Designing a minibinder against an IPExxxVDY family protein

Target, an IPExxxVDY family protein from a Bacteroidota bacterium: MINHFTLDDLELEYPIIYGISTPLRHLKLGFEIERHPDFLVEFHEDIESYLGKSAHACYLIAYLDDNTQFLIIKNKGSKTLFYPRYKKVDYLLCAIGEEELNPEIIKIFTKLKGISICFALQKPQQKEILNFSQLQ

Starting binder, 94 residues: SSIELSEDDIESIELTDEGGDDEDPNIHAYKVIIRYEKDGESVTEHKLIFIDAKETTVSKFKRKNYDKFPPEIRDSALDILAKYFLKNGKIKPD

Backbone model:
Amino acid sequence: MINHFTLDDLELEYPIIYGISTPLRHLKLGFEIERHPDFLVEFHEDIESYLGKSAHACYLIAYLDDNTQFLIIKNKGSKTLFYPRYKKVDYLLCAIGEEELNPEIIKIFTKLKGISICFALQKPQQKEILNFSQLQ
Amino acid sequence: SSIELSEDDIESIELTDEGGDDEDPNIHAYKVIIRYEKDGESVTEHKLIFIDAKETTVSKFKRKNYDKFPPEIRDSALDILAKYFLKNGKIKPD
Repeated sequence: MINHFTLDDLELEYPIIYGISTPLRHLKLGFEIERHPDFLVEFHEDIESYLGKSAHACYLIAYLDDNTQFLIIKNKGSKTLFYPRYKKVDYLLCAIGEEELNPEIIKIFTKLKGISICFALQKPQQKEILNFSQLQ
Repeated sequence: SSIELSEDDIESIELTDEGGDDEDPNIHAYKVIIRYEKDGESVTEHKLIFIDAKETTVSKFKRKNYDKFPPEIRDSALDILAKYFLKNGKIKPD
């Protein structure tokens, strides 16, 4: 017998997710982020989407002001989007092990050269949650 | 006295050119794989370094990348990398 559970019944944890729209390709985006003296950009291994098995390029970024880290995940992967609801979002900003990104990080990102918009995304639903809960 | 890292603590440094920017040819990224001895054990670190050949001097390079390297090897790694990039025309003298 198959029990029907929603993902909400499992109480999966996931970060608040911000979307970035930008014409910058991955390399140039990393460079522009690191122009800010409080950010250090490192490669993170590709993150694989849960169901689609799509590989997504990823930066690990240290914010030196508060000694925290966060991820930038390329939404378009090898096979699918990481967050399919937001097809026009180029990159996703996600906290690691914390509830939310420091608001100062978001303020900095809205002013970076080449970034068109940076905004909070609606919380993930159903299958989308699995892509993000693995980051916690 | 304090513990100071020297060039002898660094076992190897490998550089991989990760590519340039299509729109600005002065911008390049390098992956640095640095192996060194810490407390009798070999440790390997992987670091991403961005260089803007037009704007980066030796001093700016060292200041920008200061926090990327652990204290045990920081000064030695930055000196070695800066000399390499300067010699190869990737950064400018002060």

The target site combined a helical face (L27, K28, G30, F31, E34), strand residues (L40, V41, E42, Y59) and loop residues (R25, F43, L64). The binder laid strands across this largely hydrophobic patch and met its charged residues from a loop and a helix. All structures and outcomes here were computed, and none was confirmed by experiment. Each trial altered the best design so far, called the template.

Trial 1. L48R+F50E replaced two binder strand residues: L48 had rested against target E42, F43 and Y59, and F50 against G30, F31, E34 and V41. This form was predicted to perform far worse than the template. It had no reliable pose, probably because charges are costly to bury against a hydrophobic surface.

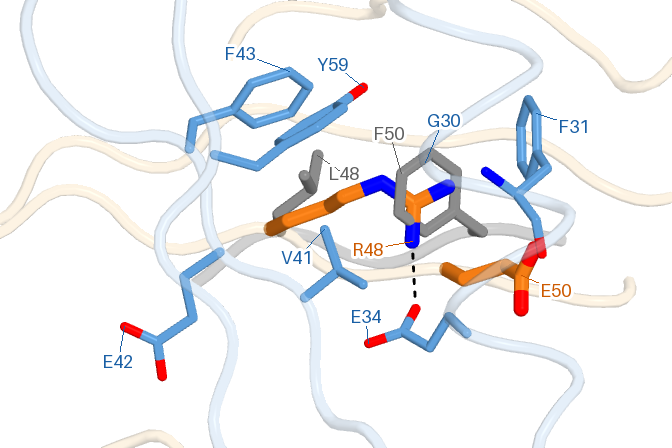
L48R+F50E is shown near target F31, V41, F43 and Y59, with old side chains gray, new ones orange and target residues blue. Only one of the repeated predictions is pictured each time, with dashes for its possible hydrogen bonds; the text follows the consensus of the predictions, so the two can differ.

Trial 2. D21V+E55H changed two binder loop residues: D21 had formed a salt bridge with target K28, and E55 had grazed R35. Predicted binding was essentially unchanged. V21 lay against target K28 and F31, while H55 made no lasting contact. The new packing may have offset losing the bridge and some contacts of binder I27, F50 and D52.

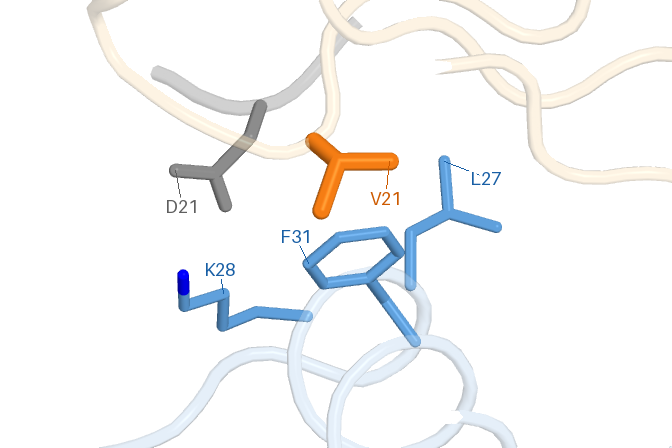
D21V is shown beside target L27, K28 and F31.

Trial 3. D21F+K68A replaced the binder's salt-bridge partners for target K28 and E34; helical K68 had also touched target L40. In silico, affinity fell far below the template's. No dependable pose emerged. Since position 21 had tolerated valine, losing K68 was the likelier cause, although phenylalanine's bulk could also have mattered.

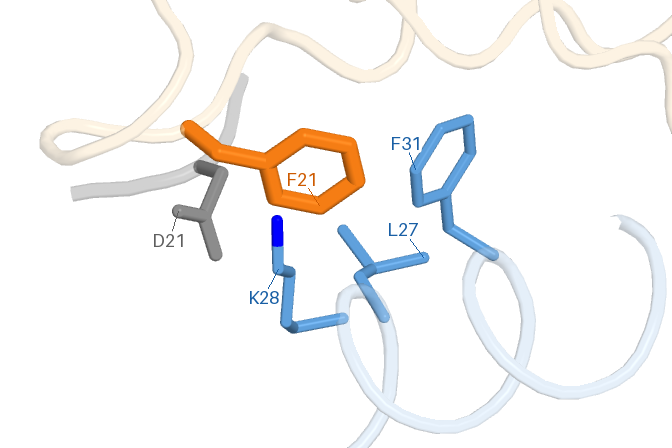
D21F is shown beside target L27, K28 and F31.

Trial 4. L48A+F50M altered the binder residues covering target F43 and F31, respectively. The variant was expected to hold on more loosely than the template. A48 touched target E42 and F43, with a backbone hydrogen bond to E42, but missed Y59. M50 touched target G30, F31, V41, F43 and Y59, but not E34. A short alanine and a flexible methionine probably filled the patch less snugly.

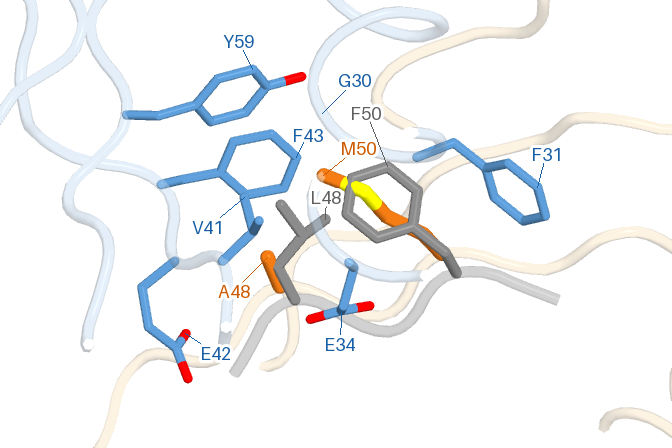
L48A+F50M is shown against target F31, E42, F43 and Y59.

Trial 5. E4D+D67K changed binder loop residue E4, which had no steady contact, and helical D67, which had brushed target L40 and L64. This form was predicted to perform better and became the template. Contacts at both positions stayed the same and did not explain the gain.

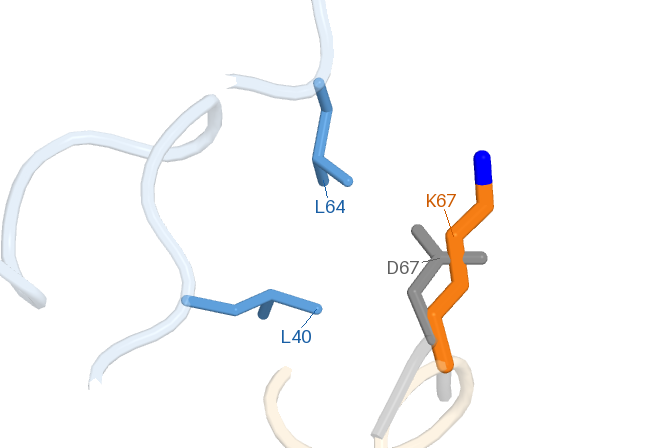
D67K is shown near target L40 and L64.

Trial 6. G20D+A29S involved two neighbors of target L27: binder loop residue G20 had grazed it, and strand residue A29 had pressed against it. The prediction was a better binder, and both substitutions were kept. Those contacts persisted, while binder K31 and H46 gained packing on target F43 and binder E18 lost it. Binder L48 lost its contact with target V41 and a backbone hydrogen bond to E42. The strands may have settled more favorably.

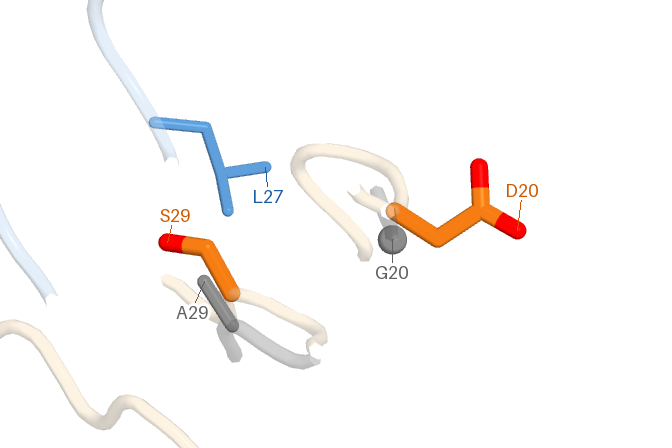
G20D+A29S is shown around target L27.

Trial 7. K31H+L48I+D75E changed binder strand residues K31, on target F43, and L48, on E42, F43 and Y59; helical D75 had no steady contact. Computed affinity improved, making this the new template. All contact partners at these positions were retained. A histidine ring or a β-branched isoleucine may have fitted target F43 better, but neither was tested alone.

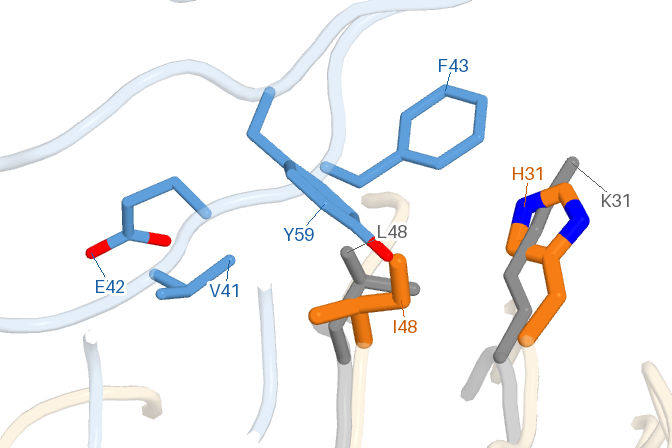
K31H+L48I is shown against target E42, F43 and Y59.

Trial 8. D22E+F50M altered binder loop residue D22, salt-bridged to target R25, and F50, which by now touched target Y59 as well as its original partners. The modelled grip was far looser than the template's. No trustworthy pose remained. As in trial 4, losing the aromatic ring was a plausible cause, though the longer acid could have contributed.

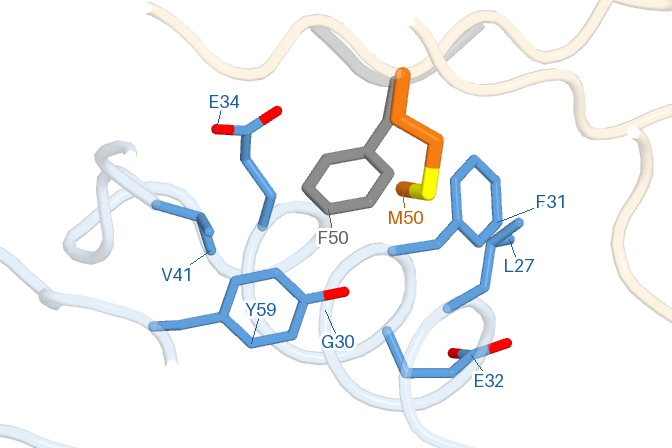
F50M is laid onto the earlier design's pose, near target G30, F31, E34, V41 and Y59.

Trial 9. S12I+I27V changed two binder strand residues: S12 had no stable contact, while I27 had leaned on target K28 and F31. This form was predicted to perform worse. I12 made no steady contact, and V27 touched target L27 and F31, while binder D24 gained a salt bridge to K28. Valine may have been too short to cover the helix as well.

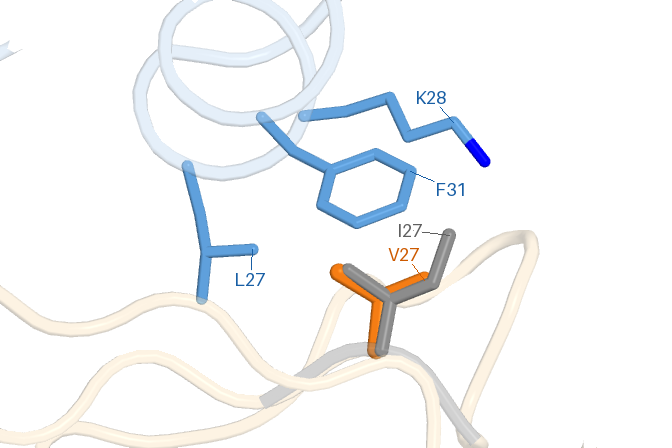
I27V is shown beside target L27, K28 and F31.

Trial 10. K47D+D52N affected the binder's third strand, where K47 had skimmed target F43 and D52 had rested on F31. The prediction was a far worse binder. With no reliable pose, contacts could not explain why, although an acid at position 47 might have repelled target E42.

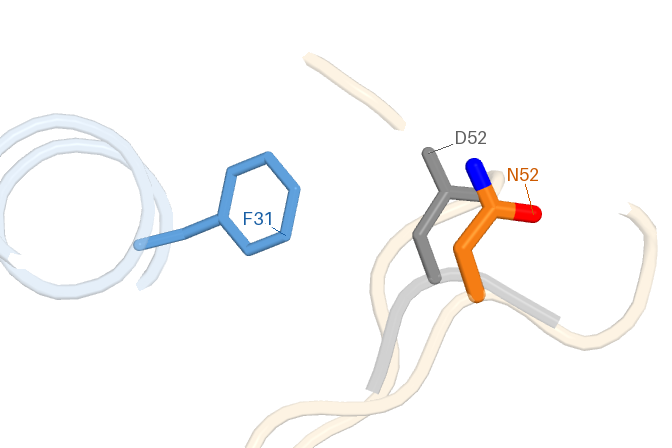
D52N is laid onto the earlier design's pose beside target F31.

Trial 11. I48N+K64L replaced binder I48, which had covered target E42, F43 and Y59, and helical K64, which had lightly touched E34 and L40. In silico, affinity declined steeply. The binder could not be placed with confidence. Polar asparagine was probably a poor partner for the two aromatic rings, echoing arginine in trial 1.

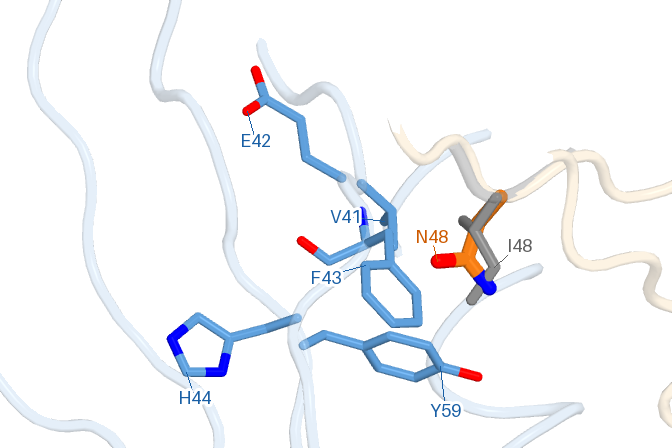
I48N is shown against target E42, F43 and Y59.

Trial 12. G19Q+K68H changed binder strand residue G19, which had grazed target L27, and K68, which had paired with E34 and touched L40. The variant was expected to hold about as tightly as the template, which stayed in place. Q19 still grazed target L27, while H68 hydrogen-bonded to E34 and kept L40. That bond, with a new salt bridge from binder K47 to target E42, may have compensated for the lost pairing.

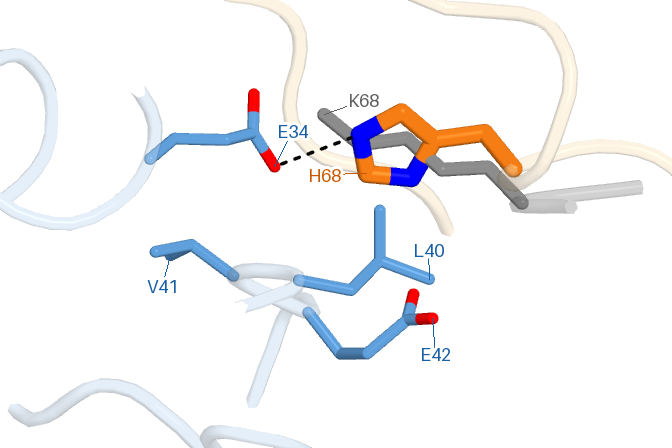
K68H is shown near target E34, L40 and E42.

Trial 13. D21E+I27K altered two binder residues that had lain against target K28, with I27 also covering F31. This form was predicted to perform worse. E21 had no lasting contact and K27 kept only target F31, while binder S29 and D52 lost their packing. Repulsion between the new lysine and target K28 may have loosened this edge.

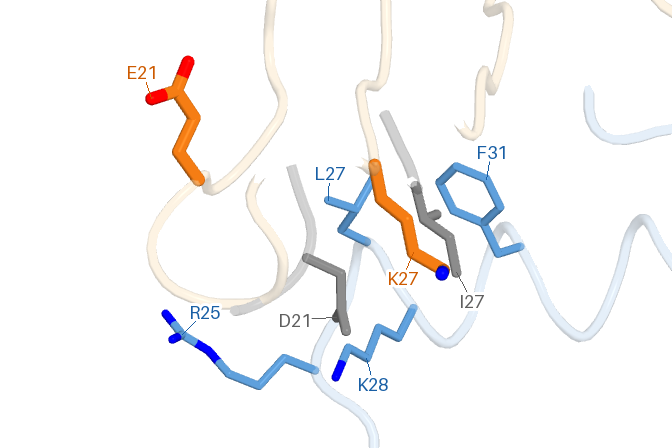
D21E+I27K is shown near target R25, K28 and F31.

Trial 14. S29R+F50M replaced binder S29, which had sat on target L27, and F50, which had spanned the target's helix and strands. Predicted binding was far weaker. R29 kept target L27 and hydrogen-bonded to Y59, but M50 lost E34 and V41, and binder I48 lost Y59. Methionine again seemed a poor replacement for the ring, and arginine may have crowded the patch.

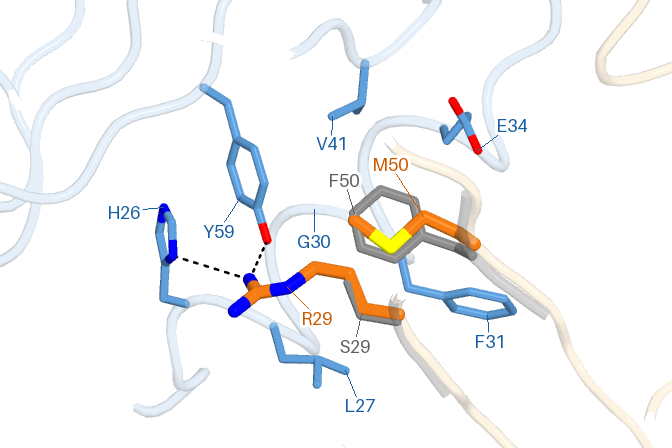
S29R+F50M is shown against target L27, F31, V41 and Y59.

Trial 15. S12V+E18D+I48L changed three binder strand residues: S12 had no steady contact, E18 had brushed target L27, and I48 had covered E42, F43 and Y59. Computed affinity declined. Neither V12 nor D18 held a contact, and L48 kept the same partners, so contacts explained little. Together with trial 7, this hinted that isoleucine's shape fitted better.

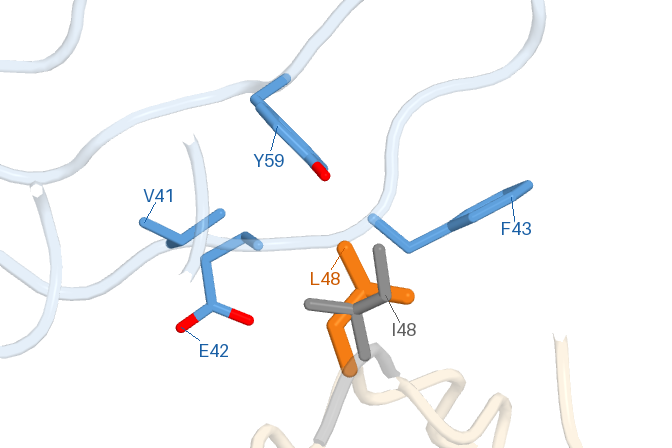
I48L is shown against target E42, F43 and Y59.

Trial 16. E18K+K68R altered binder E18, lightly touching target L27, and K68, the partner of target E34 and L40. The modelled hold was about as tight as the template's, and the pair was not kept. K18 made no steady contact. R68 preserved the salt bridge and packing and hydrogen-bonded to the backbone of target V41, while binder K47 paired with target E42. Arginine apparently did much the same job as lysine.

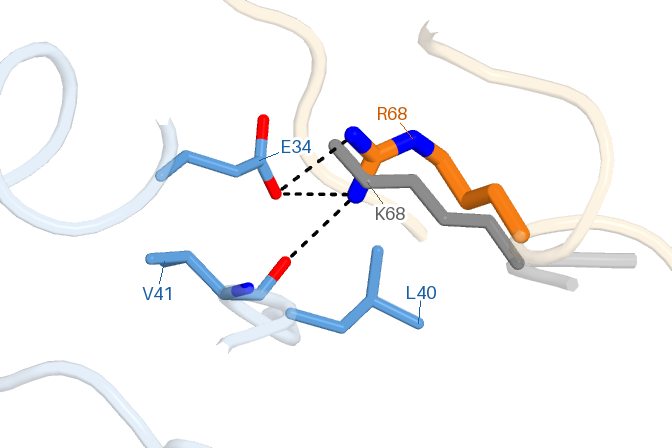
K68R is shown near target E34, L40 and V41.

The best design came from trial 7 and carried E4D+G20D+A29S+K31H+L48I+D67K+D75E. It was predicted to bind far better than the start, with a confidently modelled interface.

Final binder: SSIDLSEDDIESIELTDEGDDDEDPNIHSYHVIIRYEKDGESVTEHKIIFIDAKETTVSKFKRKNYKKFPPEIRESALDILAKYFLKNGKIKPD

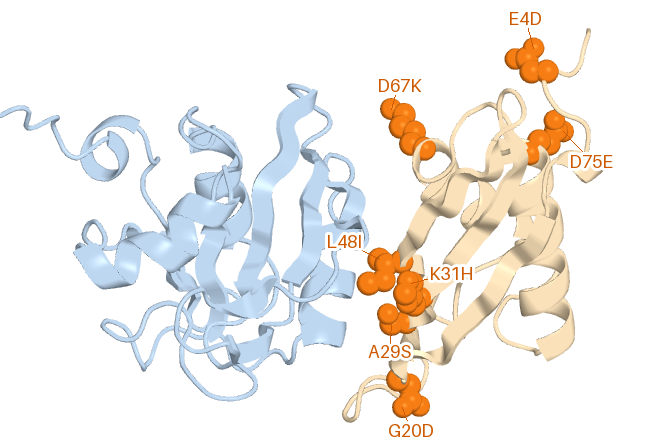
The final complex is shown with the target pale blue, the binder pale orange and side chains that differ from the start as orange spheres.

Because substitutions always came in groups, preferences at single positions remained inferences. The predictions favored a hydrophobic center on the binder: phenylalanine at 50, spanning target G30, F31, E34, V41 and Y59, and isoleucine at 48, over E42, F43 and Y59. Around it they favored binder I27 on target K28 and F31, a small residue at 29 on target L27, and binder H31 and H46 on target F43. Position 68 appeared to need a side chain able to bond with target E34, whether lysine, arginine or histidine. The best design also kept binder D22 paired with target R25, and binder D52 on target F31. The predictions disfavored variants with charged, polar or very small residues at 48, methionine or glutamate at 50, valine or lysine at 27, arginine at 29, alanine at 68, or K47D+D52N.